# A minibinder for a MarR family regulator

The target is a MarR family transcriptional regulator from Pandoraea sputorum.

Target sequence: MGLVRRLRREAERHDIPFSQISILGAIDRFRGAANPSLLAASEGLRSSNLAALLKRLDDDGLVLRERDVSDKRKTLVSLTDRGRTKLQEHRSRRDLWLNDMIRMHLSEREQEVLFKAGTLMERLALTTEQSVPDTGNPK

Starting binder: DLSPEEIKKILKTMIKAAKALKAKVDDPDIREALEILIKLAEKVKKNGDTEDVEYFMDVLRDFIKAIISN

Co-folded model of the target and the binder:
């Protein structure tokens, strides 16, 4: 509780948004149900900061913003093919980088500790993923 | 977009929070994993470029969220 609130408070205080990749990842986790309000709430961002970021992503061809058919006052946010590809490339590079960091800097015992912890977190994330995505990257 | 200093400042805050969380975790395996991740985070903060710091922030954030959710 204190950690999440502290991180959220730091992001709000400095007007520090998550990166473009973080928002693309968040949109992907909503599986087509994303809208600006849900994204802001789940990522702990102010609506004005998110709106500016979403406009930039739209201008760059990474996301689509469409009016909700059932409620024209709401906007649905989804990834374009280009946005999905950019997210996949980032995730692939991050995973390779992390693997290199682990192998270069950790003993085999330390790697085993992280693998056990990662496996446990992966199982818990699968349970949570059905209601609210909690982990985006480690598996 | 964030400057390298701003990103490292966020990572410093996340490290501080991870250390505080480690002190409260009862599971010795999770606590040891946190200790190892904090060690890596300090290396990345000191020696990593902006891209490396961003990658590791994603990793650390997800690990911390998983612990807090359980």
């Amino acid at each position: 509780m204190g950690l999440v609130r502290r991180l959220r408070r730091e992001a709000e205080r400095h007007d520090i948004p998550f990166s473009q990749i973080s928002i693309l990842g968040a949109i992907d986790r909503f599986r087509g149900a994303a809208n600006p309000s849900l994204l802001a709430a789940s990522e702990g961002l102010r609506s004005s900061n998110l709106a500016a970021l979403l406009k930039r992503l739209d201008d760059d061809g990474l996301v689509l913003r469409e009016r909700d058919v059932s409620d024209k006052r709401k906007t649905l946010v989804s990834l374009t093919d280009r946005g999905r590809t950019k997210l996949q490339e980032h995730r692939s590079r991050r995973d390779l980088w992390l693997n290199d960091m682990i192998r270069m800097h950790l003993s085999e015992r330390e790697q085993e500790v992280l693998f056990k912890a990662g496996t446990l977190m992966e199982r818990l994330a699968l349970t949570t993923e059905q209601s609210v995505p909690d982990t985006g990257n480690p598996k | 977009d964030l400057s390298p200093e701003e990103i490292k400042k966020i990572l410093k805050t996340m490290i501080k929070a991870a250390k505080a969380l480690k002190a409260k975790v009862d599971d010795p395996d999770i606590r040891e994993a946190l200790e190892i991740l904090i060690k890596l985070a300090e290396k990345v903060k000191k020696n990593g470029d902006t891209e490396d710091v961003e990658y590791f922030m994603d990793v650390l954030r997800d690990f911390i969220k998983a612990i807090i959710s359980n």

All structures and outcomes here are computed predictions, and none has been confirmed by experiment.

1. The first step combines binder mutations D29E, D52E and Y55F. D29, in helix 2, grazes target V113. In helix 3, D52 hydrogen-bonds to and packs against target W97, while Y55 lies on target H90, R93, R94 and W97. The set appears beneficial to predicted binding, and the variant becomes the current lead. All three positions keep their partners, suggesting that the ring at 55 needs no hydroxyl. Elsewhere, binder L21 reaches target L7 and binder R61 pairs with target E43.

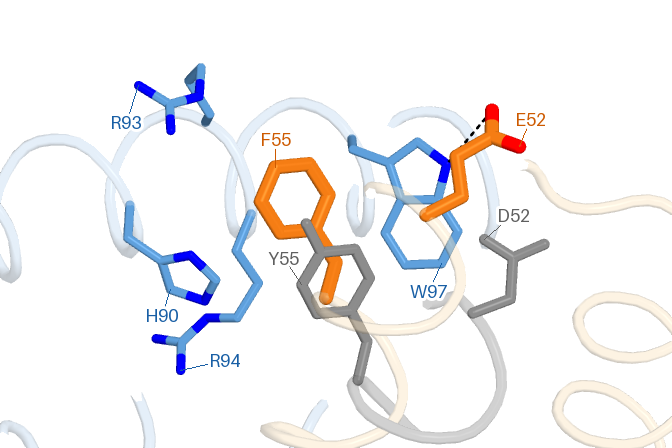
Y55F and D52E beside target H90, R93, R94 and W97, with old side chains gray, new ones orange and target residues blue. Here and below, any dashes link polar atoms that lie close in one sampled model; the text goes by what most predictions agree on, which may be fewer bonds.

2. A17L alters a helix 1 residue touching target H14 and I16. In helix 3, E51H replaces a salt-bridge partner of target R93, and D62R an acid that brushes target R29 and R94. With these mutations, modelled binding weakens sharply, and they are dropped. No reliable pose emerges. Removing two acids and adding a positive charge near target arginines may be responsible.

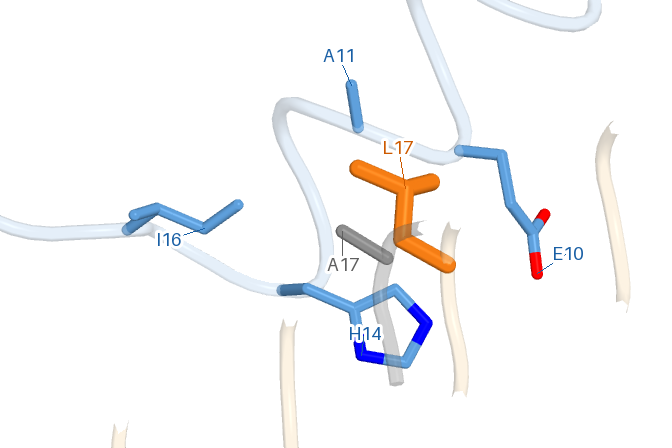
A17L beside target E10, A11, H14 and I16.

3. V59S, K65L and A66R all fall in helix 3. V59 packs against target R94 and L98, K65 pairs with target E43, and A66 touches target M121. The variant's predicted affinity comes out ahead of the current lead, which it replaces. The binder shifts: S59 only skims its partners, L65 rests on target R29, and R66 stays on target M121. Binder E54 and M57 now meet target F18, and binder R61 hydrogen-bonds to target S22. The new seating may matter more than any single side chain.

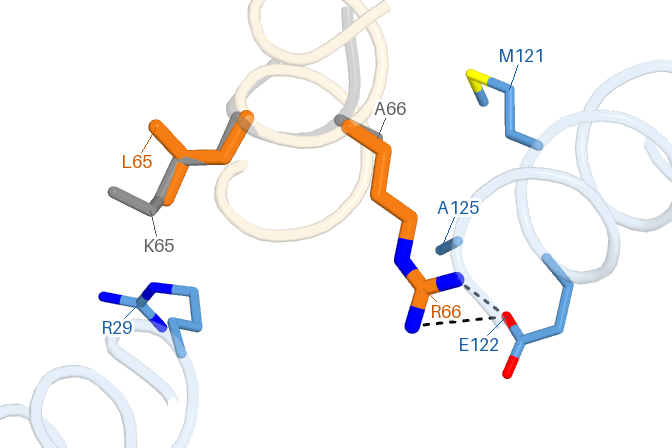
A66R and K65L near target R29 and M121, with the designs superposed.

4. E54V, D58E and F63N also lie in helix 3. E54 touches target F18, D58 hydrogen-bonds to target H90 and pairs with target R94, and F63 packs against target A117 and M121. The variant seems, in the model, to bind far less strongly than the current lead and is discarded. Its placement is uncertain. A small polar amide is plausibly a poor substitute for phenylalanine on a nonpolar patch.

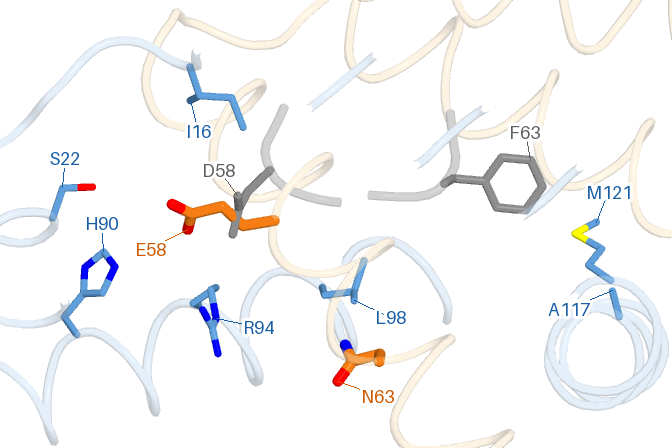
D58E and F63N among target H90, R94, A117 and M121.

5. L37M changes a helix 2 contact with target L114, while D58L removes the acid engaging target H90 and R94. The pair appears inconsequential for predicted binding, so the current lead stands. M37 keeps its partner, and L58 packs against target F18 and R94. Nonpolar contact may compensate for the lost hydrogen bond and salt bridge.

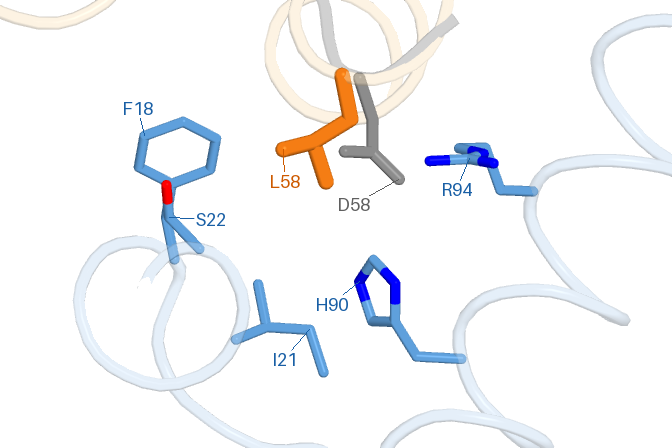
D58L beside target F18, H90 and R94.

6. The next step joins L40F, R61H and F63W. L40, in helix 2, touches target H105 and L106. R61 engages target S22 and E43 but lies near the like charge of target R29, and F63 covers target A117 and M121. With these mutations, computed binding falls steeply, and none is kept. The model finds no dependable pose. Enlarging two packing residues could crowd the interface, although the loss of R61 may also contribute.

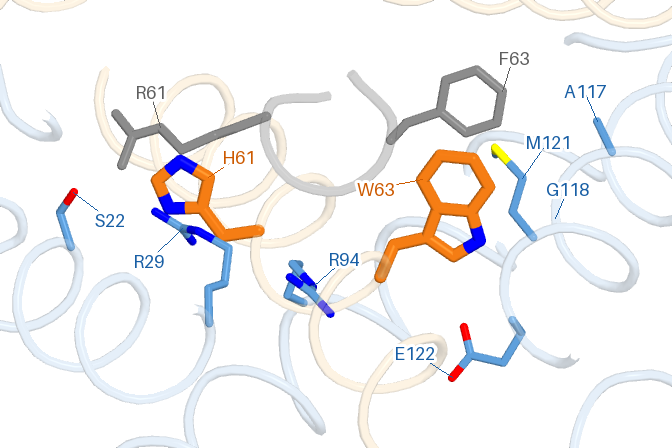
R61H and F63W near target S22, R29, A117 and M121, with the designs superposed.

7. L37M returns with V44I and F56M. L37 touches target L114, V44 in helix 2 touches target W97, and F56 in helix 3 lies on target W97 and L98. The variant's predicted affinity comes out ahead, making it the current lead. M37 keeps target L114, M56 retains only target W97, and I44 extends to target M101 as well as W97. The extra carbon of isoleucine may fill this nonpolar site better, but its effect is not isolated.

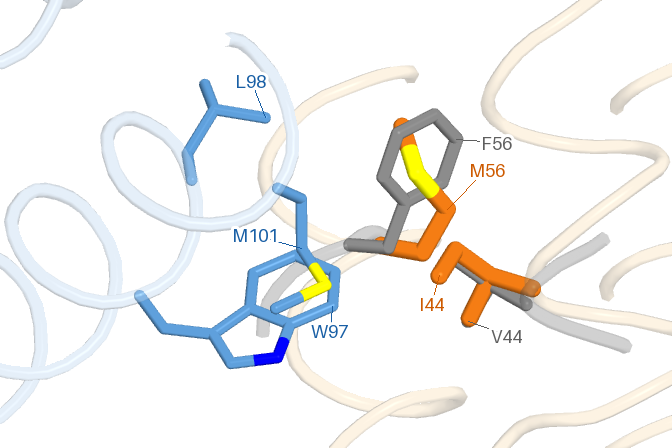
V44I and F56M against target W97, L98 and M101.

8. I44W, E54V and F55H follow. I44 rests on target W97 and M101, E54 on target F18, and F55 on target H90, R93, R94 and W97. It seems that this variant binds less strongly in the model, and the current lead remains. W44 adds target H105 and V54 keeps target F18, but H55 loses target H90. Binder L40 parts from target M101 and H105, and binder E52 loses its hydrogen bond, perhaps because the bulky tryptophan displaces nearby side chains.

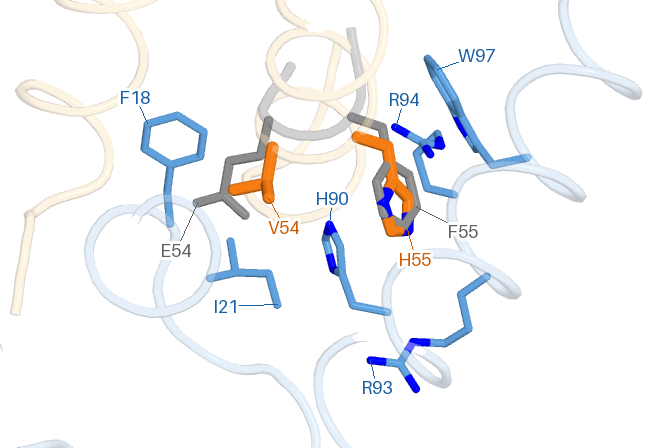
F55H and E54V near target F18, H90, R93, R94 and W97.

9. E29R, E52K and F55N are tried together. E29 skims target V113, K116 and A117, E52 hydrogen-bonds to target W97, and F55 spans the patch from target H90 to W97. The combination appears severely detrimental to predicted binding and is set aside. No convincing pose forms. Lysine cannot accept a hydrogen bond from tryptophan, and asparagine lacks a broad ring, so the grip around target W97 probably suffers.

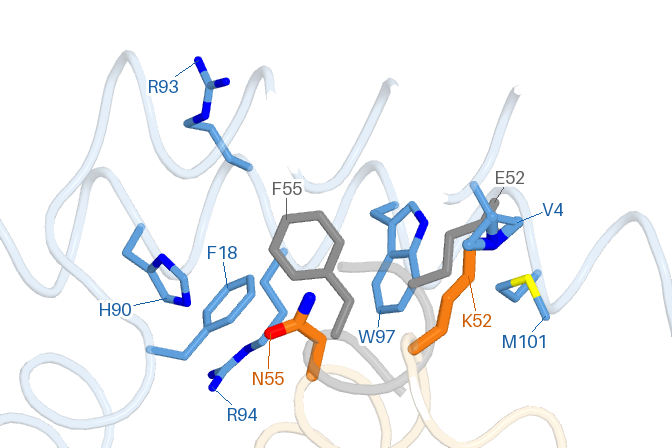
F55N and E52K near target H90, R93, R94 and W97.

10. K39L removes a helix 2 salt bridge to target E110. It comes with L40F, at a contact with target M101 and H105, and E54K, beside target F18. With these mutations, predicted binding weakens greatly, and the current lead is retained. The model cannot place the binder with confidence. L40F also features in step 6, hinting that a ring fits poorly here, though the charge changes could matter as much.

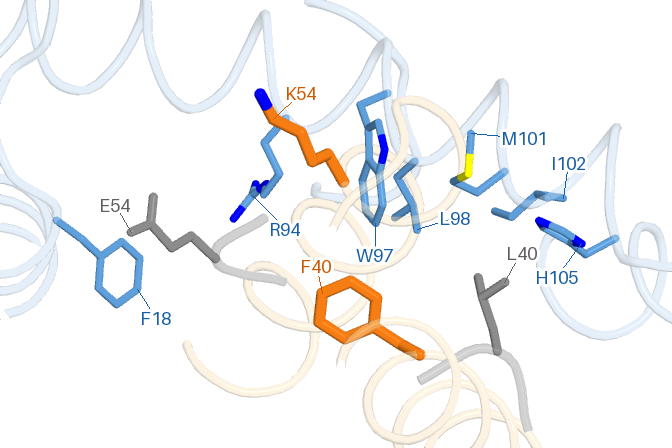
L40F and E54K near target F18, M101 and H105, with the designs superposed.

11. I36V shortens a helix 2 residue lying on target L106, E110, V113 and L114. E52D shortens the partner of target W97, and F63H alters a contact with target M121. The variant's computed affinity comes out far behind the current lead, and it is dropped. Its pose is unresolved. Since the starting binder docks with D52, suspicion falls more on the polar histidine facing methionine.

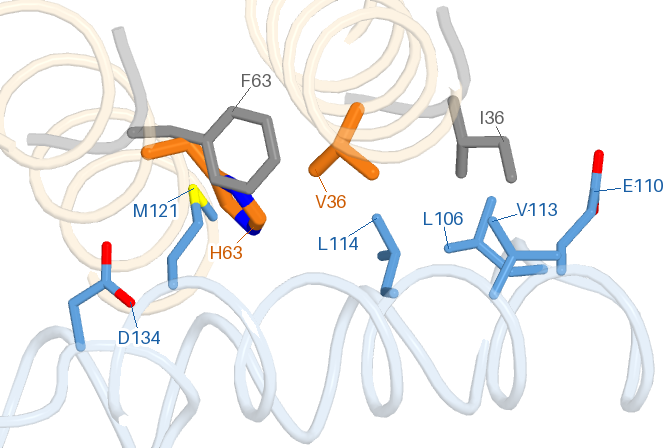
I36V and F63H near target L106, V113, L114 and M121, with the designs superposed.

12. D1H changes the binder's first residue, which grazes target P17 and S19, and I36V again trims the contact with target L106, E110, V113 and L114. The variant seems to bind less strongly in the prediction, so the current lead stays. V36 keeps its partners, H1 has no lasting contact, and binder L65 leaves target R29. These contacts do not clearly explain the decline.

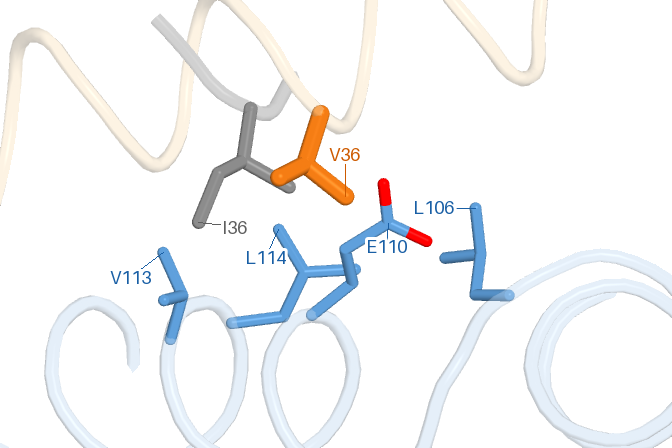
I36V against target L106, E110, V113 and L114.

13. D1S and I36V revisit the same two sites, joined by R66S. R66 packs against target M121 and hydrogen-bonds to the backbone of target G118. The set appears inconsequential for predicted binding and is not adopted. V36 holds its contacts, S1 has no steady partner, and S66 only brushes target M121. Binder D58 loses target R94, while binder K43 gains a hydrogen bond to the backbone of target H105. Valine at 36 thus looks tolerable, pointing toward D1H as the liability in step 12.

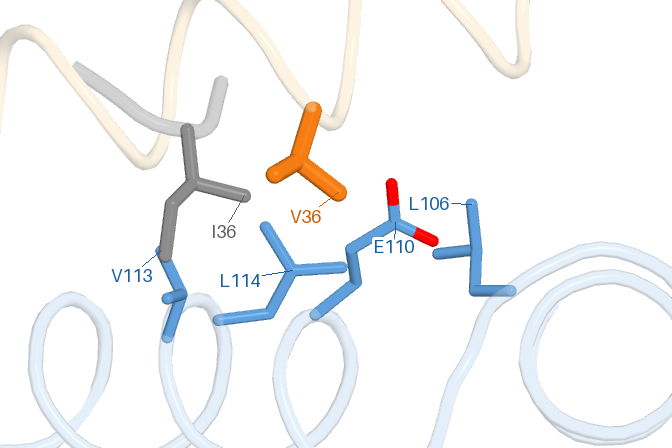
I36V beside target L106, E110, V113 and L114.

14. M57T alters a helix 3 contact with target F18, and N70Q lengthens the terminal residue touching target L124. With this pair, modelled binding improves, and the variant becomes the current lead. Both positions keep their partners, so the contacts leave the gain unexplained.

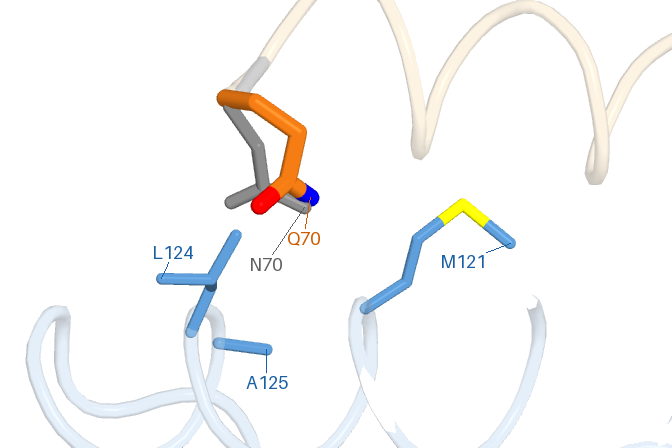
N70Q beside target M121, L124 and A125.

15. I36V is combined with N47E and D58L. I36 lies on target L106, E110, V113 and L114, N47 in helix 2 has no stable partner, and D58 engages target H90 and R94. The variant's predicted affinity comes out even with the current lead, which is kept. V36 preserves its contacts, E47 finds none, and L58 packs against target F18 and R94. As in step 5, packing seems able to replace the polar interactions at 58.

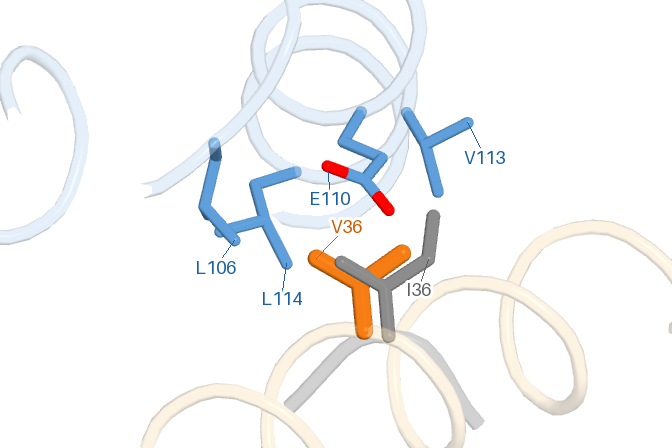
I36V among target L106, E110, V113 and L114.

16. A33L enlarges a helix 2 residue that skims target V113, L114 and A117. R66Y and Q70W put aromatic rings at contacts with target M121 and L124, respectively. The variant seems, by prediction, to bind far less strongly than the current lead and is rejected. The binder shifts, with L33 pressing on target L114 and A117 and neither ring finding a steady partner. Binder M37 loses target L114 and binder T57 loses target F18. The added bulk may lever the helices out of place.

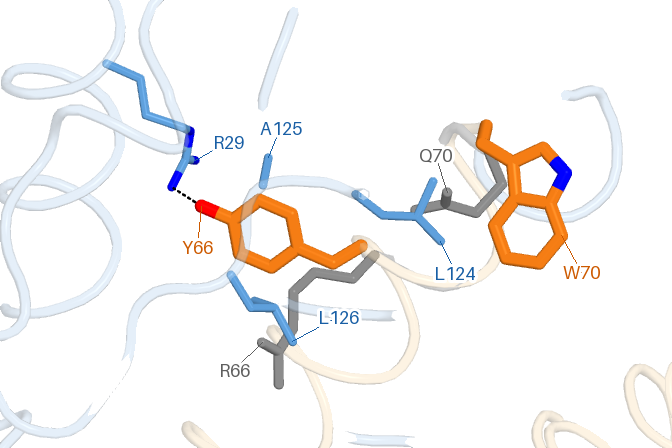
R66Y and Q70W near target R29, L124, A125 and L126, with the designs superposed.

The best design is the lead from step 14, carrying D29E, L37M, V44I, D52E, Y55F, F56M, M57T, V59S, K65L, A66R and N70Q. It is predicted to bind far better than the starting binder, with a confidently modelled interface.

Its sequence: DLSPEEIKKILKTMIKAAKALKAKVDDPEIREALEIMIKLAEKIKKNGDTEEVEFMTDSLRDFILRIISQ

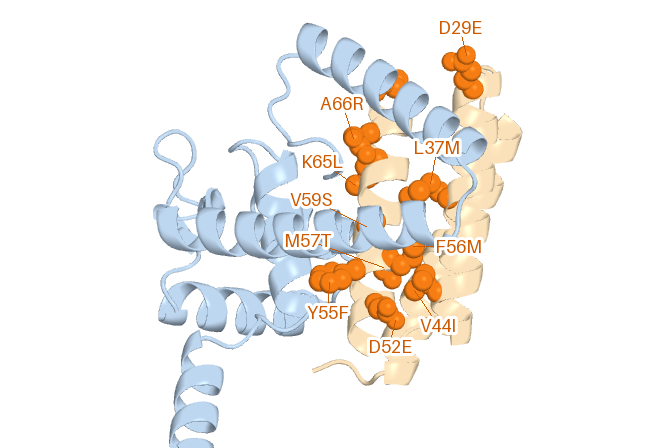
The whole complex, with the target pale blue, the binder pale orange and side chains that differ from the start as orange spheres.

For this target, the predictions favor an interface carried by binder helices 2 and 3. Helix 2 supplies medium-sized nonpolar side chains: I30 on target A117 and L120, isoleucine or valine at 36 and M37 around target L114, and L40 and I44 around target M101. Binder E32 adds a salt bridge to target R109. Helix 3 surrounds target W97 with an acid at 52, phenylalanine at 55 and methionine at 56, while binder E54 and T57 meet target F18 and binder F63 covers target M121. Binder D58 and D62 complement target R94, though leucine also serves at 58.

The predictions disfavor added bulk at binder positions 33, 40 and 44, small polar residues at 55, replacement of F63, aromatic rings at 66 and 70, and positive charges in place of the helix 3 acids. Because these mutations appear only in combinations, each individual preference remains an inference.